Q: The target is a carboxymuconolactone decarboxylase family protein from Bacteroidota, with this sequence: MKDKPPKRFQQFTEKYPEIAKAYFELGEAVHKAGPLDDRTRALVKIAISGASRQEGGFHAHVRKARMLGISKEEIQHVVLLSLPTLGFPTMMMLLSWVDDVFDKD

The starting design is a 72-residue minibinder: MTRAEKIQIAKNFVEEQFPGVLKKLKNEEEFLDFAKLILSSDYVTEAFAQFMEDNGYTNEIFDEVMEIVMLR

This is the structural model for those sequences.
């Protein structure tokens, strides 16, 4: 069976609605918890999801950064900053994940 | 594409993910508040991106809908 990500997520929220609700509310609370502005939060979340190697989460944060007007070059710089810590193969993978979002028109 | 058409795209997505929820939302403001809440999730954002791709919408339209929902 091949469920697309939207279908699997829909099945989870239908089966476990209270968990889904709590999960959404946690995210909102974390988002509002401190003084970082939208731009700074977006860049930090790209770095966190990249370091965690979560492709879907990384793509989502790149899309949100783009929506805020953050340039591809600035997002690529976030990825370049990972090189000394994450290594060259991982940094190159992350650059390809940035391209996934910007090259689909 | 008008603002109303962009909001309708978001409503179609929400109805797909949460069938029946639109009936519980009394107006556009309640809908936008709900949409903002769920699209704060990475998983929902990628689900919406896939929904937009599956329906033939461009990245530009995706960003415009997200601006309406998220930057209010």

What site does it cover?

A: One side of the target's site offers the aromatic residues F9, Y23 and F24. The other has the small G56, G57 and A60, the basic R63, K64 and R66, and the hydrophobic M67 and L68. Binder helix 3 spans both sides, flanked by helices 2 and 4. All structures and binding outcomes here are computed, not measured.

Q: The first round changes the binder's Q to D at position 17, D to Y at position 42 and N to Y at position 59. What happens?

A: The trio is predicted to weaken binding, so the start remains the working design. Binder Q17 only grazes the target, but D42 hydrogen-bonds to target H61, and N59 to the backbone of target V101 and K104. The variant cannot be placed reliably, leaving the cause uncertain.

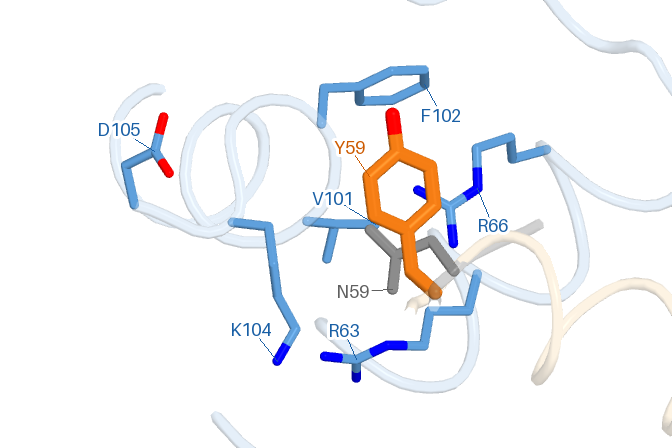
N to Y at position 59, with the old side chain gray, the new one orange and target residues including R66, V101 and K104 blue. Each close-up shows one of several predicted models, with close polar atoms joined by dashes; the text goes by what most predictions agree on, which may be fewer bonds.

Q: What about L to M at position 37?

A: Predicted binding is essentially unchanged, and leucine stays. Leucine touches target F24 and E28, while methionine keeps only F24, suggesting that the E28 contact matters little.

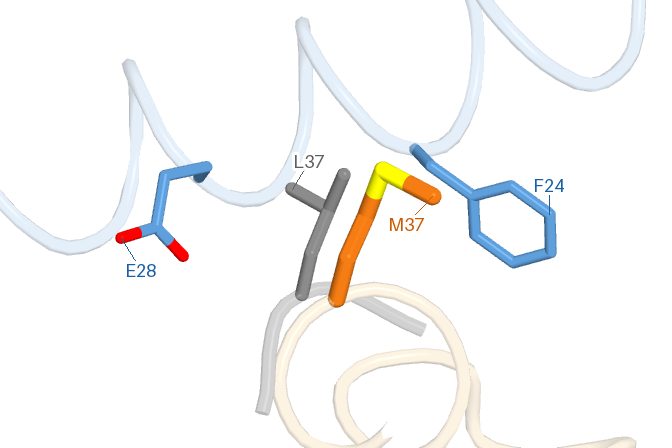
L to M at position 37, beside target F24 and E28.

Q: And E to R at position 67?

A: This is predicted to strengthen binding and enters the working design. Both side chains lie against target M67 from helix 4, but arginine also hydrogen-bonds to its backbone. That is the likely benefit, since arginine can donate to a carbonyl oxygen and a charged glutamate cannot.

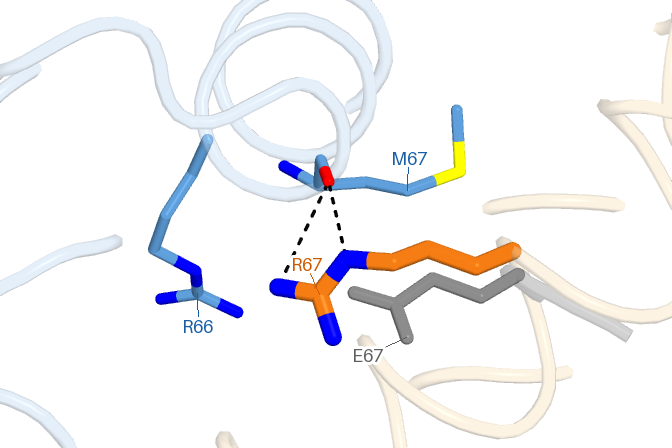
E to R at position 67, beside target R66 and M67.

Q: How do Y to L at position 43 and R to F at position 67 fare?

A: Together they are predicted to weaken binding greatly and are dropped. Binder Y43 rests on target F9, whereas leucine merely brushes target P5. Phenylalanine still meets target M67 but cannot bond to its backbone. Either loss could be responsible.

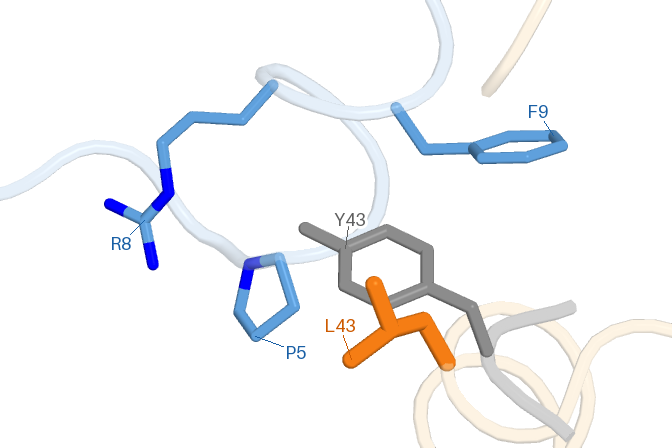
Y to L at position 43, near target P5, R8 and F9.

Q: What comes of D to W at position 42, E to L at position 46 and R to V at position 67?

A: A large weakening is predicted, so none is kept. Tryptophan gives up a hydrogen bond to target H61 and a salt bridge to K64. Leucine loses the bond to target A60's backbone and the salt bridge to R63, and valine hardly reaches target M67. Hydrophobic contact seems a poor replacement for this polar network.

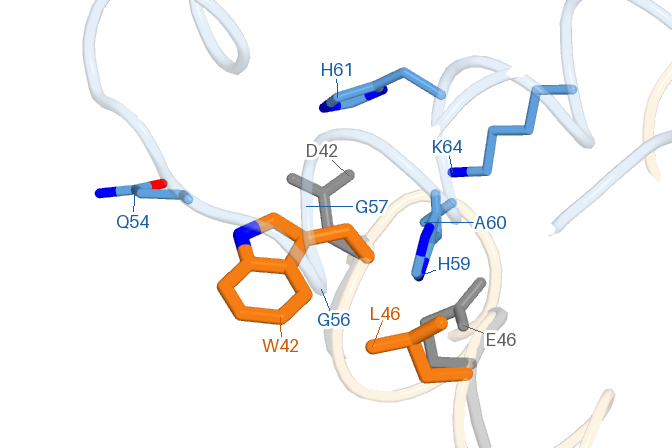
D to W at position 42 and E to L at position 46, near target G56, G57, A60 and H61.

Q: And Q to D at position 50 with M to Y at position 66?

A: The pair is predicted to weaken binding and is set aside. Position 50 loses a faint contact with target K2. Tyrosine touches target K64 and M67 as methionine does, but binder L39 loses its backbone bond to K64, and binder M70 leaves M67. The bulkier ring may displace its neighbours.

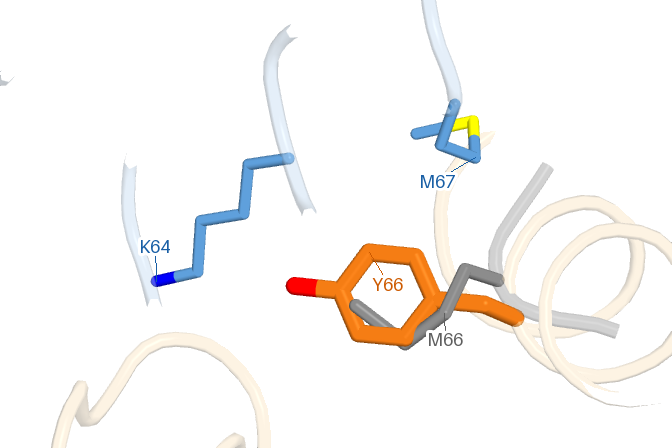
M to Y at position 66, beside target K64 and M67.

Q: What about S to D at position 41 and N to D at position 59?

A: Binding is predicted to stay about level, so the working design stands. In a binder loop, D41 adds a hydrogen bond to target Y23. Binder D59 trades hydrogen bonds to target V101 and D105 for salt bridges to R66 and K104. Gains and losses may cancel.

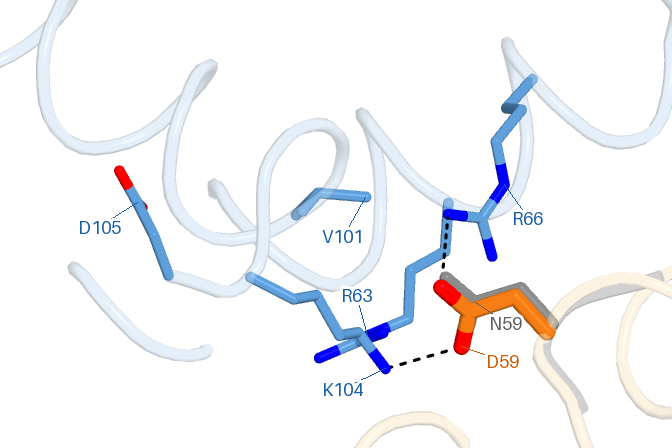
N to D at position 59, near target R66, V101, K104 and D105.

Q: How does a round with F to H at position 18 and D to E at position 63 turn out?

A: It is predicted to weaken binding sharply, and both are discarded. Beforehand, binder F18 skims target F9 and T13, while binder D63 forms a salt bridge with target R66. A more polar ring or a longer acid might fit badly, but there is no dependable model of the variant complex to show it.

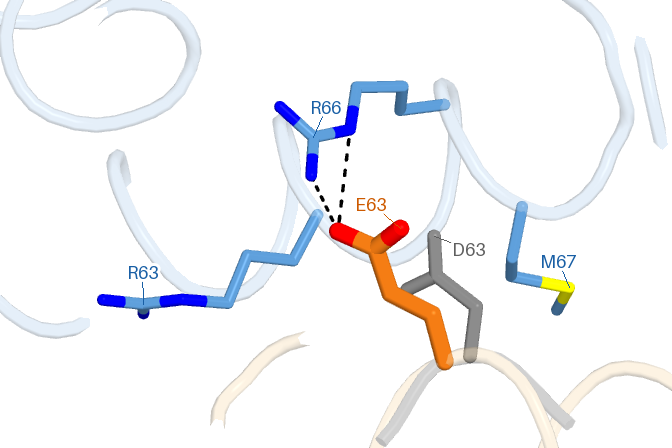
D to E at position 63, near target R63, R66 and M67.

Q: And S to D at position 41 with A to L at position 47?

A: This pairing is predicted to strengthen binding, and both carry forward. Binder D41 again bonds to target Y23. On helix 3, leucine reaches target F9, where alanine makes no lasting contact. Covering that ring plausibly helps, though this round does not separate the substitutions.

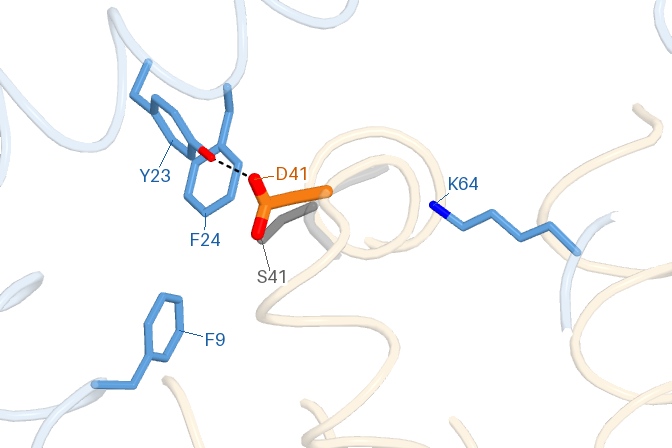
S to D at position 41, near target F9, Y23 and F24.

Q: What follows from E to L at position 46, F to Q at position 62 and M to W at position 66?

A: Predicted binding weakens greatly, so all are rejected. Leucine again forfeits the hydrogen bond to target A60 and the salt bridge to R63. Position 62 shifts from target R63 to M67, and position 66 loses target K64. The binder appears to loosen its hold on this basic stretch.

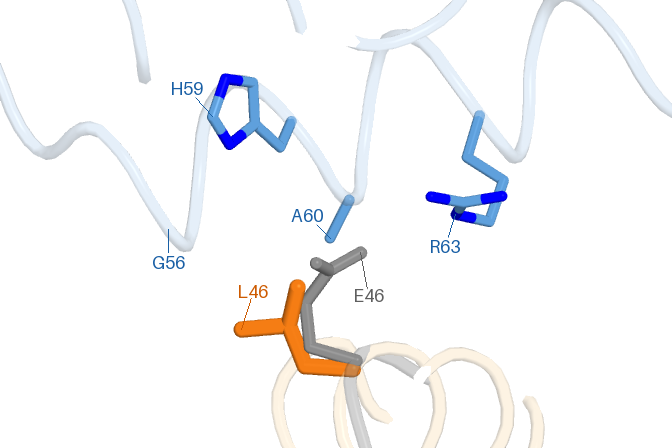
E to L at position 46, near target G56, H59, A60 and R63.

Q: What does V to M at position 44 do?

A: It is predicted to weaken binding, and valine remains. Both contact target F9 and F24, but with methionine, binder F18 loses target F9. A compact side chain may leave more room for neighbours among these rings.

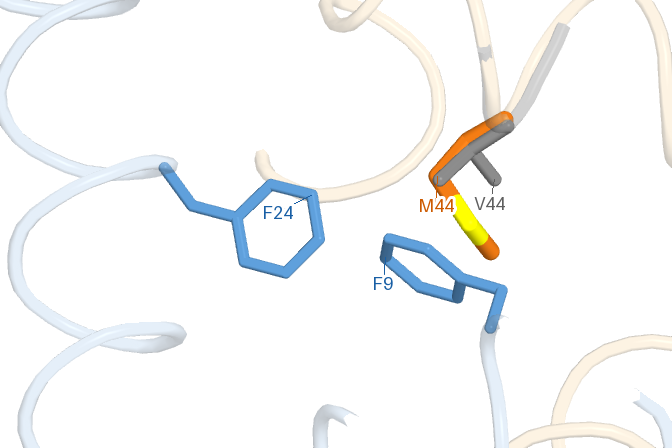
V to M at position 44, beside target F9 and F24.

Q: How about Q to E at position 17, P to E at position 19 and L to K at position 37?

A: No appreciable change in binding is predicted, and none is adopted. Binder E19 gains a salt bridge to target K7, but position 17 leaves target F9 and position 37 leaves target E28. The new charge pair may only offset lost packing.

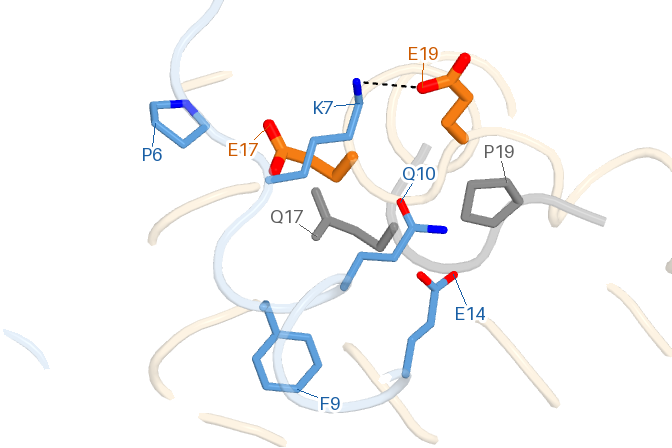
P to E at position 19 and Q to E at position 17, near target K7, F9 and Q10.

Q: And E to L at position 16, S to D at position 40 and D to E at position 42?

A: These are predicted to strengthen binding, and all join the working design. Binder D40 adds a hydrogen bond to target H31 while keeping its backbone bond to K64. Binder E42 retains the bond to target H61 but not the K64 salt bridge, and position 16 stays marginal. An acid reaching H31 is a plausible cause, though no substitution is isolated.

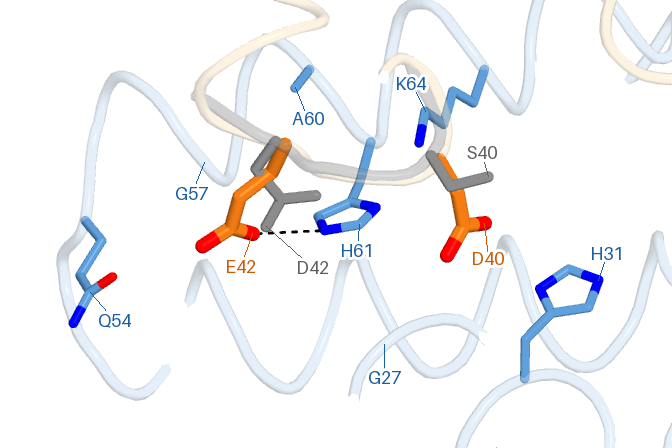
D to E at position 42 and S to D at position 40, near target H31, H61 and K64.

Q: What about E to Y at position 46?

A: Tyrosine is predicted to weaken binding, so glutamate stays. The ring touches only target G56, abandoning the A60 backbone bond and the R63 salt bridge. As a lone substitution, it supports a need for the acid, consistent with both earlier rounds that put leucine here.

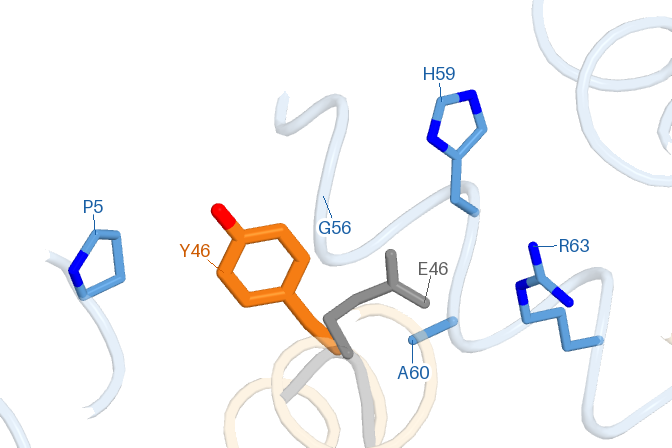
E to Y at position 46, near target G56, A60 and R63.

Q: And L to T at position 47?

A: Binding is predicted to weaken, and leucine is retained. It covers target P5, P6 and F9, whereas threonine reaches only P6. Threonine is probably too short and polar for this patch.

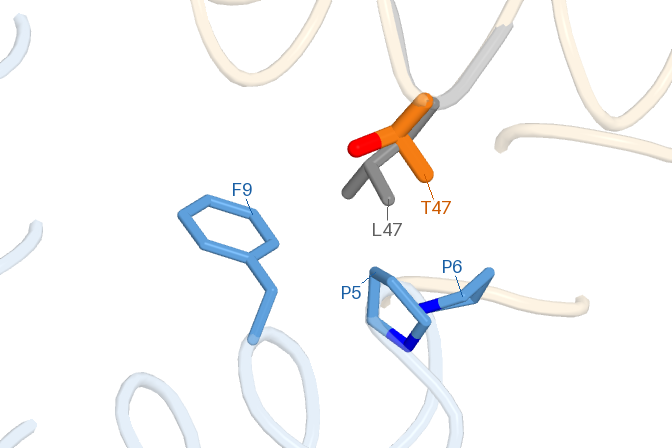
L to T at position 47, beside target P5, P6 and F9.

Q: How does T to I at position 58 fare?

A: Predicted binding holds steady, and threonine stays. Neither side chain makes consistent contact with the target from this loop.

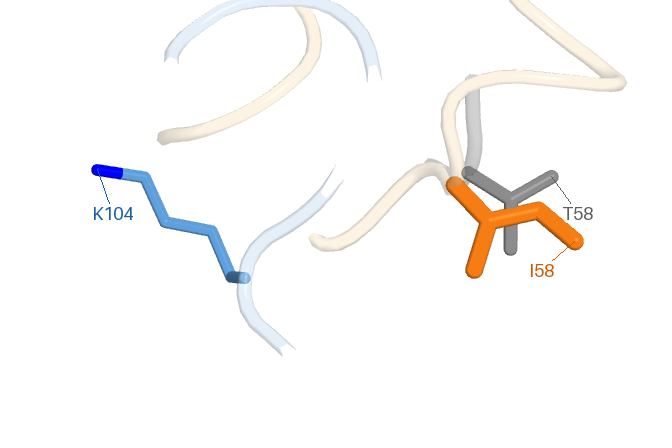
T to I at position 58, shown with target K104.

Q: What about L to I at position 71?

A: This is predicted to leave binding much the same and is not kept. Isoleucine touches target M67 as well as leucine's partner, target L68, so either isomer seems to serve.

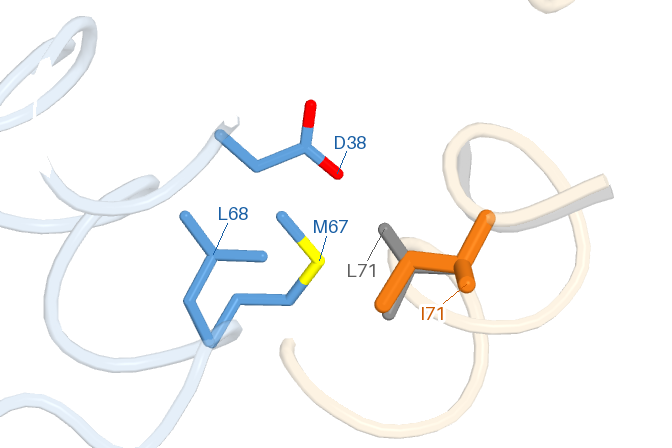
L to I at position 71, near target D38, M67 and L68.

Q: And D to F at position 41 with R to V at position 67?

A: They are predicted to weaken binding severely, and neither is kept. Phenylalanine lies against target Y23 and F24 without the hydrogen bond to Y23. Valine loses the backbone bond to target M67, and binder D40 lets go of target H31. These polar losses may share the blame.

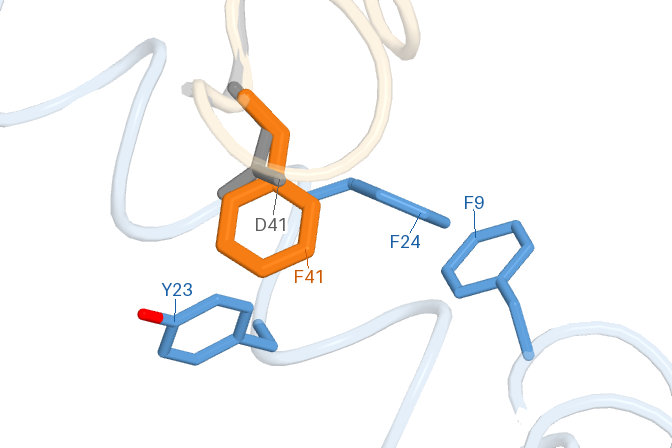
D to F at position 41, near target F9, Y23 and F24.

Q: What happens with F to H at position 18, I to V at position 38 and T to W at position 58?

A: Much weaker binding is predicted, and the working design stands. In that design, binder F18 contacts target F9 and F24, binder I38 contacts F24, and binder T58 has no steady partner. The variant's placement is too uncertain to interpret. Both rounds with histidine at position 18 end this way, which makes it a suspect without proving it.

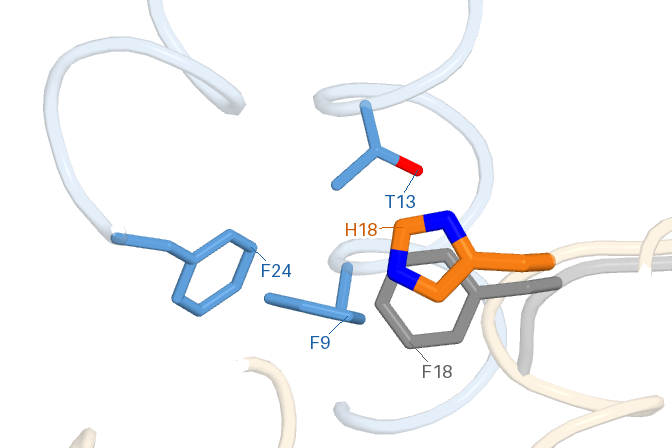
F to H at position 18, with the variant laid onto the earlier design's pose, near target F9, T13 and F24.

Q: Which design ranks highest overall?

A: The working design from round thirteen, which is predicted to bind far more strongly than the start: MTRAEKIQIAKNFVELQFPGVLKKLKNEEEFLDFAKLILDDEYVTELFAQFMEDNGYTNEIFDEVMRIVMLR

It carries E to L at position 16, S to D at positions 40 and 41, D to E at position 42, A to L at position 47 and E to R at position 67.

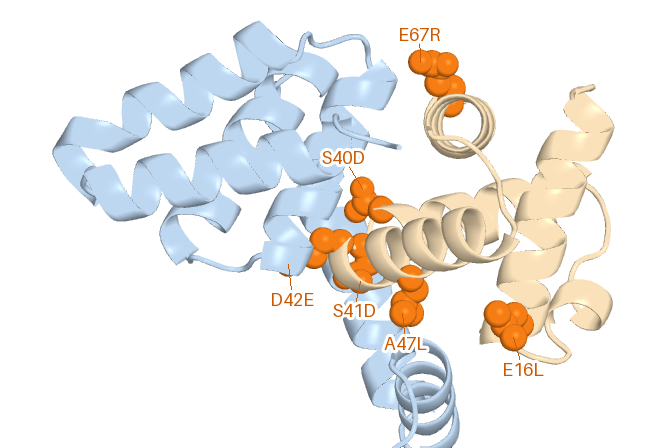
The whole final complex, with the target pale blue, the binder pale orange and side chains that differ from the start as orange spheres.

Q: So what does this target want from a binder?

A: The predictions favor hydrophobic side chains against the target's rings: a compact valine at binder position 44, leucine at 47, and probably aromatics at 18 and 43. They favor glutamate at 46, facing target A60 and R63, and arginine at 67, bonding to the backbone of target M67. Acids at binder positions 40, 41 and 42 pair with target H31, Y23 and H61, though their support comes only from combined substitutions.

They disfavor replacing these polar anchors with hydrophobic or aromatic residues, lengthening position 44 or shortening 47. Less certainly, they also argue against histidine at 18 and large rings at 66.